# Shaping a nanobody against a thioredoxin domain-containing protein

The target is a thioredoxin domain-containing protein from unclassified Candidatus Omnitrophota.

Target sequence: MRKKFKVLAVVAVISTSSFVFGQSSPQAKVIAHYFHGSFRCVTCTNMEKYSKEAIETNFKDDLASGRLEFKAVNIEERGNEHFVDDYKLYTKSLILSRVKDGKEVKSKNLDKIWELARNKQKFMDYVTGEIREFMKDTQ

Starting nanobody, numbered sequentially along the chain: QVQLVESGGGLVQAGGSLRLSCAASGFLDDDEEMAWYRQAPGKEREWVAAISYSGGKTKYADSVKGRFTISRDNAKNTVYLQMNSLKPEDTAVYYCYVLSKYWYWGQGTQVTVSA

Predicted structure:
Amino acid sequence: MRKKFKVLAVVAVISTSSFVFGQSSPQAKVIAHYFHGSFRCVTCTNMEKYSKEAIETNFKDDLASGRLEFKAVNIEERGNEHFVDDYKLYTKSLILSRVKDGKEVKSKNLDKIWELARNKQKFMDYVTGEIREFMKDTQ
Amino acid sequence: QVQLVESGGGLVQAGGSLRLSCAASGFLDDDEEMAWYRQAPGKEREWVAAISYSGGKTKYADSVKGRFTISRDNAKNTVYLQMNSLKPEDTAVYYCYVLSKYWYWGQGTQVTVSA
Repeated sequence: MRKKFKVLAVVAVISTSSFVFGQSSPQAKVIAHYFHGSFRCVTCTNMEKYSKEAIETNFKDDLASGRLEFKAVNIEERGNEHFVDDYKLYTKSLILSRVKDGKEVKSKNLDKIWELARNKQKFMDYVTGEIREFMKDTQ
Repeated sequence: QVQLVESGGGLVQAGGSLRLSCAASGFLDDDEEMAWYRQAPGKEREWVAAISYSGGKTKYADSVKGRFTISRDNAKNTVYLQMNSLKPEDTAVYYCYVLSKYWYWGQGTQVTVSA
């Protein structure tokens, strides 16, 4: 079980350099996990790239605020093997996870990515639309 | 669906060698990755080695580099793990899997390395 804590960004004032007291405290967060293995075939690499590009292009404000995060996760690395059971991963997958107060409250497998992997624009449109819909439920 | 059958496990003295086989049957996709992991009693699973479908790319965990070699015979749909210079800490159940569009797992084969 992963816990996410609010982070209050505190910027102290110092006489020789500038710093700012800041606050960054997203109450709920969406993490888009791209799960893969050790080998990066062309299809696997493209699905990661397209996912990241869709997110970076269409969700700039959500990324900046910390409401959305993209993570690529190799399930063959030490400590990551449990994700296979946690999400019932049967394939290289893009999983959306909503986390509130350090607890996952909802997840969704974007299982059309394999169908769309050979068409970049349709892939990115699908990922973008699914994330928008998934984030509507964060209220 | 893909079925995987591991074989070649057994009891071996430290310093010895074993060759594990993983035969795949059923339909296989072109983007397949085949890999081995192992699990000792009371320990978490540990990835060991992987090979791309073409056989051109291999990777190894640091604990086995230089001692283990993964290879593949596409005519037989079989992946091998040649294990040399075996140590007691290599004792585990060894599982193969196929990672393609879907993941398929084998049932495992026991390797026991005596001092």

Every structure and outcome here is a computed prediction, and none is a laboratory measurement.

## CDR3 and its partners in CDR2

What happens when the binder takes the swaps I51N and K101G? In CDR2, I51 only grazes target F39. In CDR3, K101 rests against target W114 and hydrogen-bonds through its backbone to target T91.

Result: The variant underperforms in silico, so the starting design remains the incumbent, the best so far. No reliable binding arrangement emerges. Glycine may leave the target's tryptophan uncovered, though either swap could be responsible.

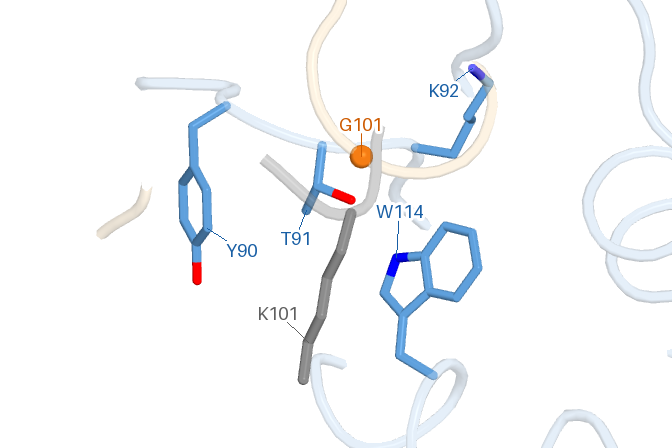
K101G near target Y90, T91, K92 and W114, with the old side chain gray, the new residue orange and the target blue. Only one of the repeated predictions is pictured each time, with dashes for its possible hydrogen bonds; the text goes by what most predictions agree on, which may be fewer bonds.

How does CDR3 respond to S100G and W103I? S100 brushes target K92, while W103 lies against target I75, V84, L89 and Y90 and shares a backbone hydrogen bond with the last.

Result: The pair is predicted to improve binding and is carried forward. I103 keeps the backbone bond and contacts target L89, Y90 and T91, while G100 skims target K92 and W114. Binder K101 gains a backbone-to-backbone bond with target K92, although binder Y97 loses its hydrogen bond to target E76. Smaller residues may let the two backbones align better.

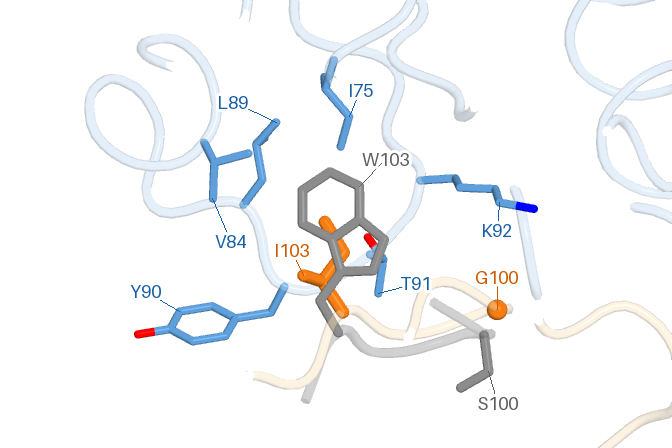
W103I and S100G beside target I75, V84, L89, Y90, T91 and K92.

What about adding negative charges with S52D and I103E? Binder S52 touches target F39, and I103 sits along target L89, Y90 and T91.

Result: This is predicted to be very harmful, and the incumbent stays. The binder finds no dependable placement. Burying a carboxylate against either largely nonpolar patch would probably be costly.

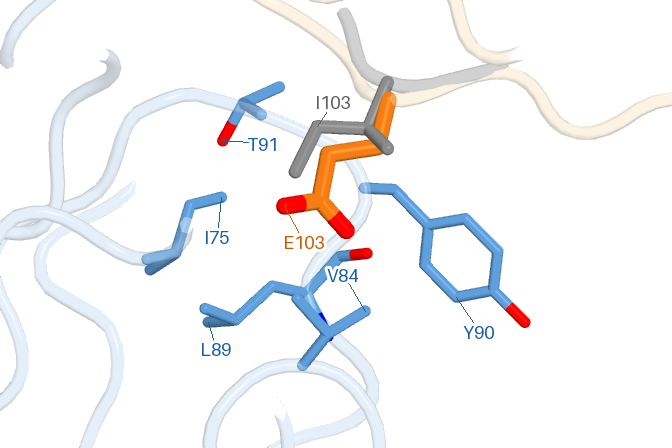
I103E, overlaid on the earlier pose, with target I75, V84, L89, Y90 and T91.

## Around target F39 and E76

Binder A50 and S52 both meet the ring of target F39. What do the larger side chains of A50Y and S52I do there?

Result: The variant underperforms badly in silico and is dropped. With no credible complex to inspect, crowding around the ring is a reasonable guess.

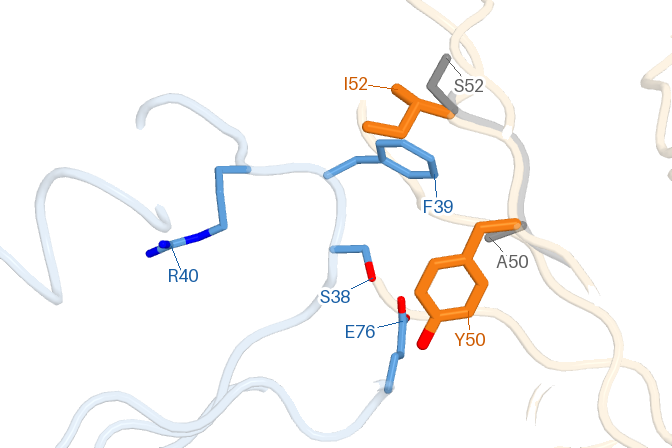
A50Y and S52I, overlaid on the earlier pose, with target S38, F39, R40 and E76.

And what of A50F alone, which puts an aromatic ring where the binder's methyl group touches target F39?

Result: This one swap is predicted to impair binding severely, so alanine stays. The model cannot place the binder with confidence. Aromatic rings often pair well, but this position seems to lack the room.

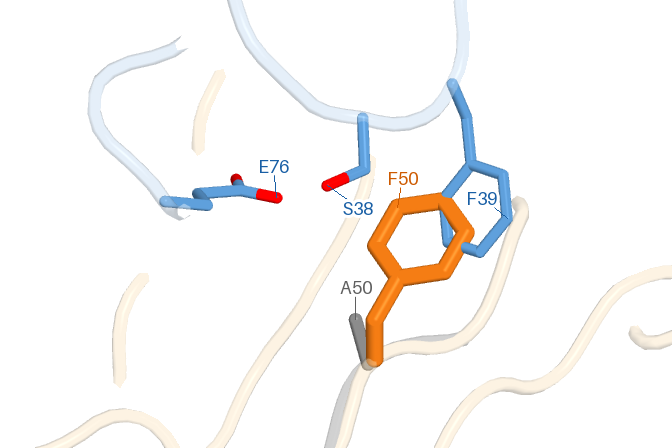
A50F, overlaid on the earlier pose, with target S38, F39 and E76.

Binder E33 touches target F39 and hydrogen-bonds to its backbone, close to the like charge of target E76. Binder K101 lies against target W114. What follows from E33H with K101R?

Result: The variant outperforms the incumbent in silico and replaces it. H33 still touches target F39 and now contacts and hydrogen-bonds to target E76, against which binder Y97 also settles. R101 preserves the lysine's contacts. Trading charge repulsion for a hydrogen bond is a plausible explanation, but the two swaps are not tested separately.

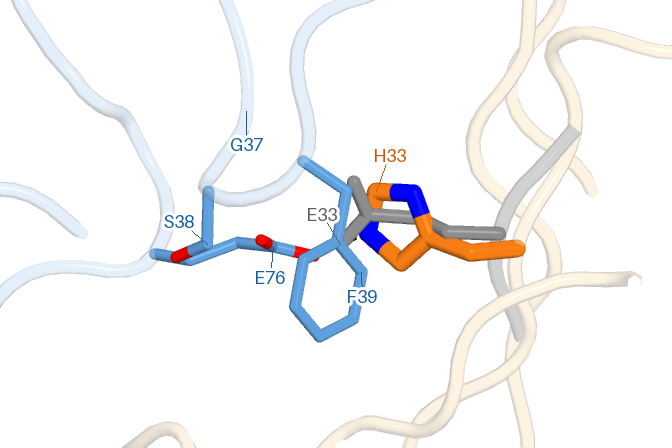
E33H among target G37, S38, F39 and E76.

In this incumbent, binder Y97 lies against target E76 and again hydrogen-bonds to it. What does removing its hydroxyl with Y97F do?

Result: The swap is predicted to improve binding greatly and is kept. F97 holds the contact with target E76, and the binder's framework residue W47 gains a hydrogen bond to that glutamate. Losing the hydroxyl may free the acid to take a better-placed partner.

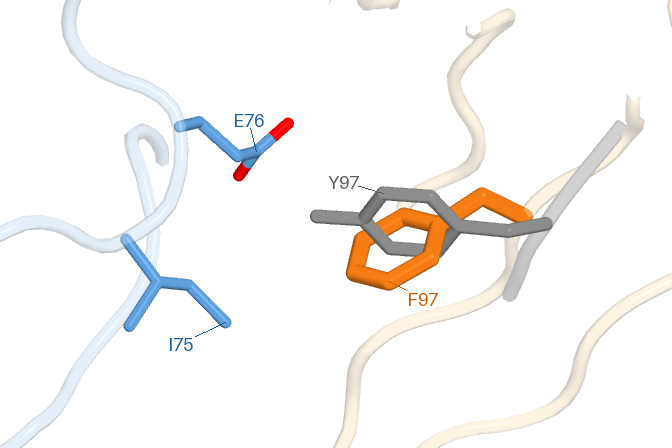
Y97F next to target I75 and E76.

How do the nonpolar swaps H33M and A50V fare? H33 contacts target G37, F39 and E76, hydrogen-bonding to the glutamate, and A50 touches target F39.

Result: Together they are predicted to be very harmful, and neither is kept. No convincing complex forms. Methionine cannot donate the histidine's hydrogen bond, and branched valine may crowd the target's ring.

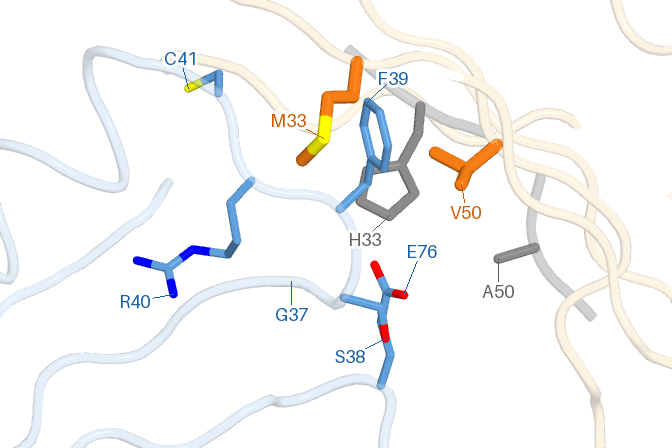
H33M and A50V with target G37, S38, F39, R40, C41 and E76.

Binder K57, in CDR2, also leans on target F39. What happens with K57G?

Result: In silico the variant underperforms by a wide margin, so lysine stays. The binder's position becomes uncertain. Lysine's long hydrocarbon stem probably helps enclose the ring, and glycine may also loosen the loop.

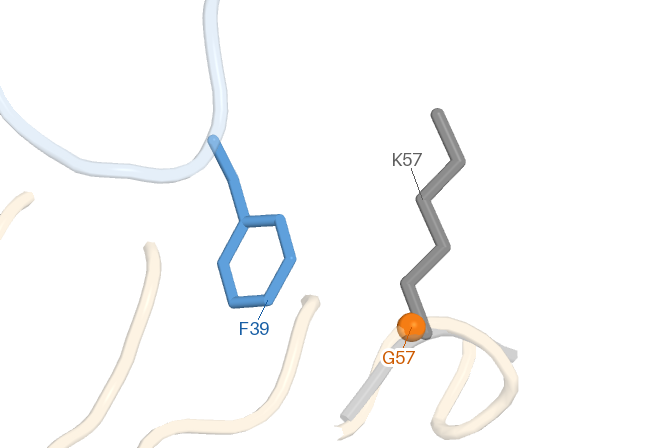
K57G, overlaid on the earlier pose, with target F39.

## Across the target's F39 and Y90–K92 loops

What comes of combining S52N, F97V and L99V? Binder S52 touches target F39, F97 meets target E76, and L99 lies against target I75 and K92.

Result: The trio is predicted to impair binding sharply, and the incumbent stands. N52 still reaches target F39, but V97 has no lasting contact and V99 only skims target G37, E76 and K92. Binder W47 loses its bond to target E76, while binder Y37 gains contact with that residue and a bond to the backbone of target I75. The valines may be too short to fill this space.

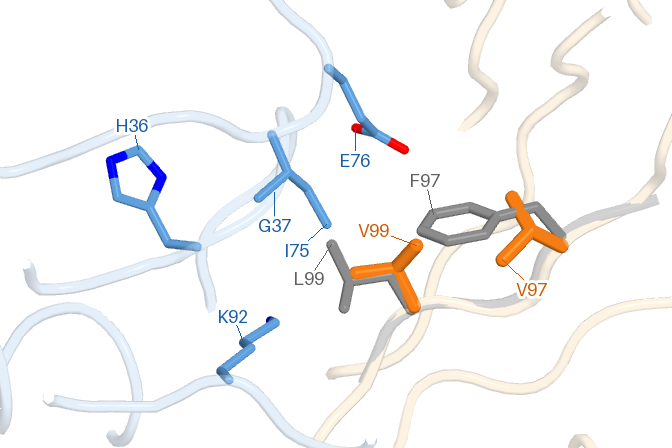
L99V and F97V with target H36, G37, I75, E76 and K92.

Suppose all three binder loops change, through D31L, I51T and Y102L. D31 contacts target C41, I51 grazes target F39, and Y102 rests on target T91. Which way does the prediction go?

Result: The variant underperforms heavily in silico and is set aside. It yields no trustworthy pose, so contacts cannot show which swap matters.

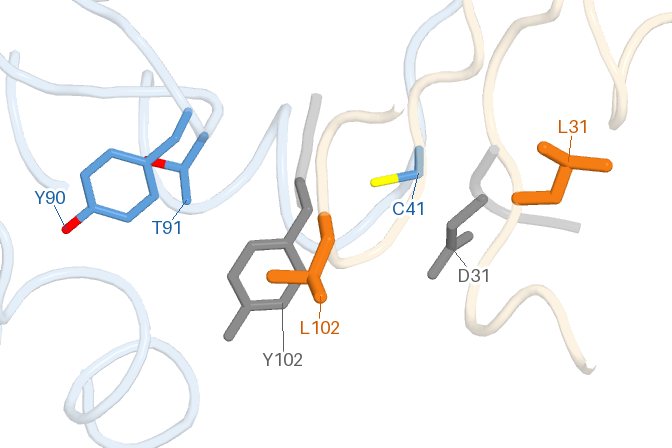
Y102L and D31L, overlaid on the earlier pose, with target C41, Y90 and T91.

What if S52K lengthens the binder side chain touching target F39, while Y102S shortens the one touching target T91?

Result: The combination is predicted to be very harmful and is not adopted. K52 still meets target F39, but S102 makes only glancing contact with target Y90 and T91. The backbone bond of binder R101 moves from target K92 to T91. The tyrosine may help hold CDR3 in register, though the new lysine could contribute too.

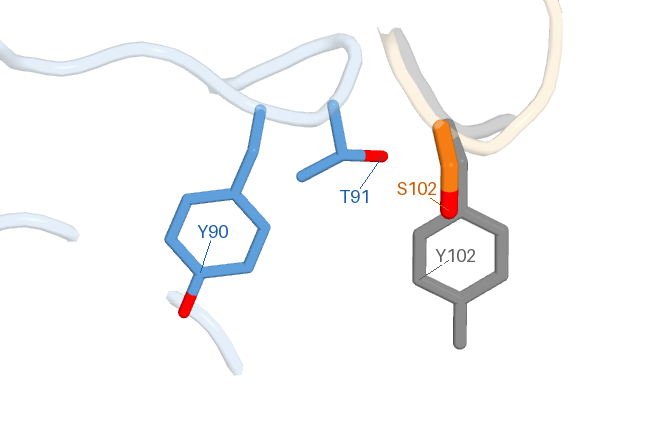
Y102S beside target Y90 and T91.

Binder K59 lies against target F39, and G100 lightly brushes target K92 and W114. How do K59P and G100I perform?

Result: They are predicted to impair binding severely, leaving the incumbent in place. No well-defined complex appears. Proline could distort the strand at the end of CDR2, and isoleucine may not fit the turn that glycine occupies.

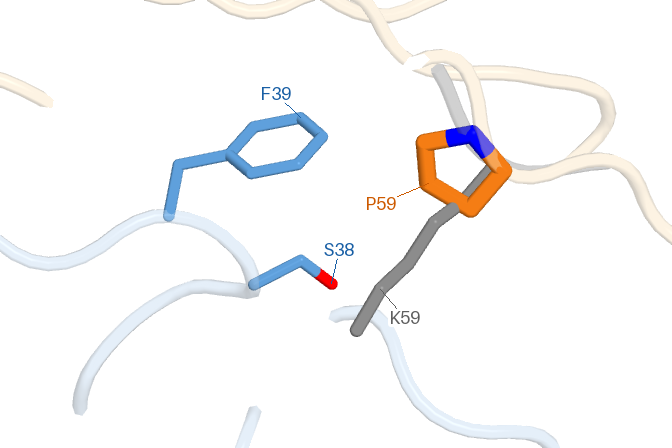
K59P, overlaid on the earlier pose, with target S38 and F39.

What do two phenylalanines, L99F and Y102F, bring to CDR3? L99 contacts target I75 and K92, and Y102 contacts target T91.

Result: This variant strongly underperforms in silico and is discarded. F99 adds target H36 and G37 to its contacts, and F102 shifts to target Y90. Meanwhile binder F97 loses target E76, and the backbone bond of binder R101 again moves from target K92 to T91. The new contacts may come at the price of more useful ones.

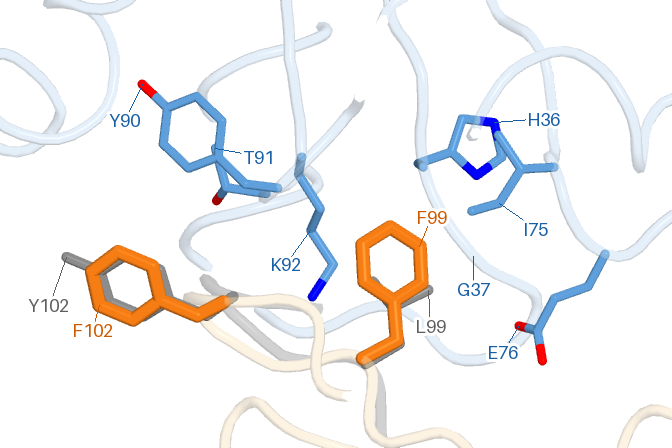
L99F and Y102F with target H36, G37, I75, E76, Y90, T91 and K92.

## CDR1 and the neighbouring loops

Binder H33 touches target G37, F39 and E76 and hydrogen-bonds to the last. How does H33Q, which offers a different hydrogen-bond donor, compare?

Result: The swap is predicted to be harmful, so histidine stays. Q33 bonds to target E76 and to the backbone of target F39, which it still touches, but no longer fits closely against target G37 or E76. The histidine ring's shape appears to count alongside its hydrogen bond.

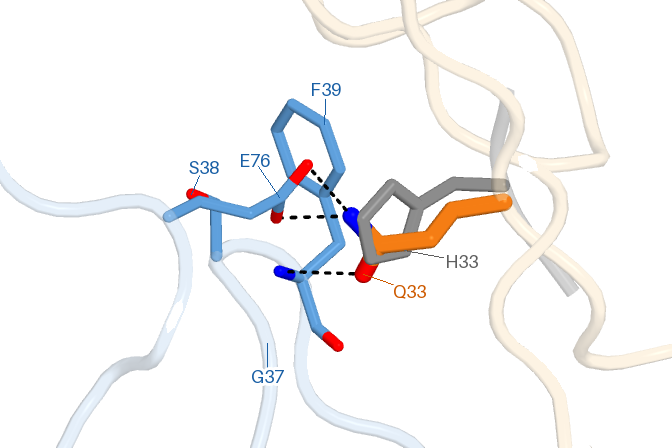
H33Q among target G37, S38, F39 and E76.

What is the effect of E32Y, S52N and Y53N together? Of these binder residues, only S52 has a consistent contact, with target F39.

Result: The set is predicted to be helpful and makes the new incumbent. N52 touches target F39, Y32 and N53 make no persistent contact, and binder A50 loses its contact with target F39. These contacts do not explain the gain.

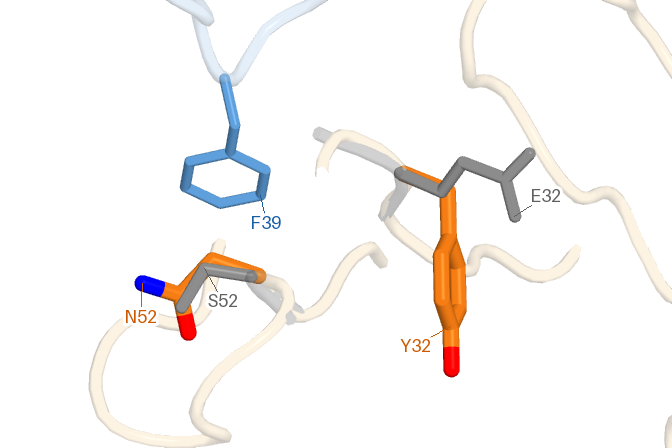
S52N and E32Y with target F39.

What happens when H33Y and N52F set large aromatic rings beside target F39? Both old residues touch it, and H33 also meets target G37 and bonds to target E76.

Result: The pair is predicted to impair binding greatly and is left behind. The model settles on no reliable arrangement, perhaps because the rings overfill the space.

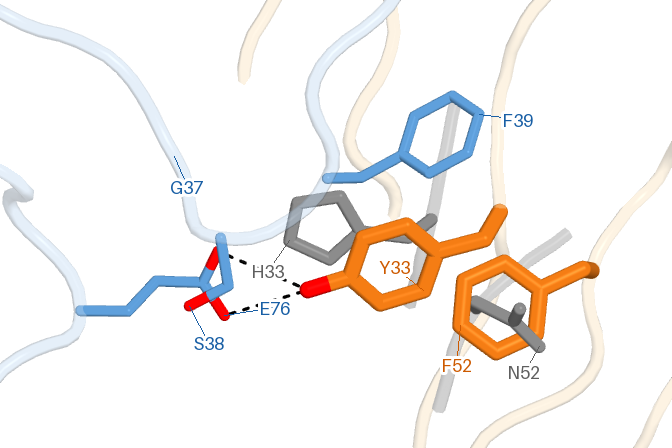
H33Y and N52F with target G37, S38, F39 and E76.

How does the binder respond to the charge changes D31K and R101N? D31 touches target C41, while R101 lies on target W114 and pairs with the backbone of target K92.

Result: The variant underperforms markedly in silico, and the incumbent holds. Its docking is unresolved. Asparagine may be too short to cover the tryptophan, but the charge reversal at binder position 31 could matter as much.

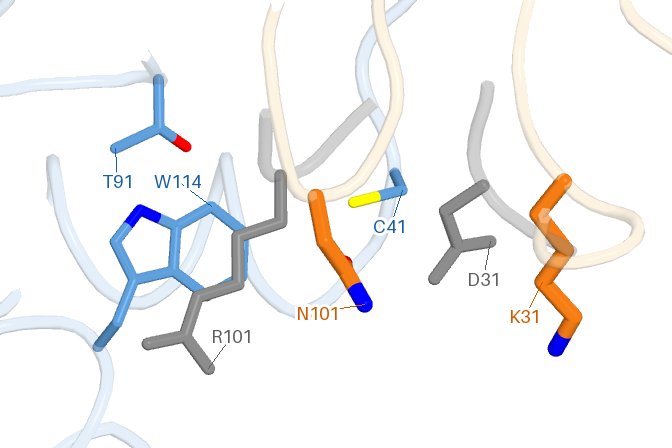
R101N and D31K with target C41, T91 and W114.

## The whole interface

The best design overall carries E32Y, E33H, S52N, Y53N, Y97F, S100G, K101R and W103I. It far outperforms the start in silico, and its interface is predicted with confidence.

Final sequence: QVQLVESGGGLVQAGGSLRLSCAASGFLDDDYHMAWYRQAPGKEREWVAAINNSGGKTKYADSVKGRFTISRDNAKNTVYLQMNSLKPEDTAVYYCFVLGRYIYWGQGTQVTVSA

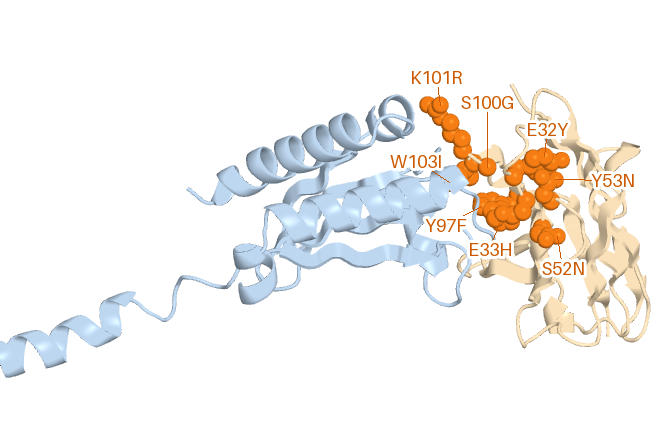
The final complex, with the target pale blue, the binder pale orange and the side chains that differ from the start as orange spheres.

So what does this target want from a binder? Around target E76, the predictions favor histidine at binder position 33, phenylalanine at 97 and a hydrogen bond from W47. Single swaps support histidine over glutamine and phenylalanine over tyrosine. Nearby, binder W47 also engages target E81, and binder R45 forms a salt bridge with target D85.

Around target F39, they favor a small residue at binder position 50, a compact polar one at 52, and the long lysines at 57 and 59. Binder D31 meets target C41.

Along target L89 to K92, they favor a CDR3 that bonds backbone to backbone. That loop has leucine at 99, glycine at 100, a long side chain such as arginine at 101 against target W114, tyrosine at 102 and isoleucine at 103. These preferences come from combined swaps and are less certain.

The predictions argue most directly against a bulky ring at binder position 50 and against stripping the side chain from 57. More tentatively, they disfavor charge or bulk at 52, an acid at 33 or 103, and shorter side chains at 97, 99, 101 or 102.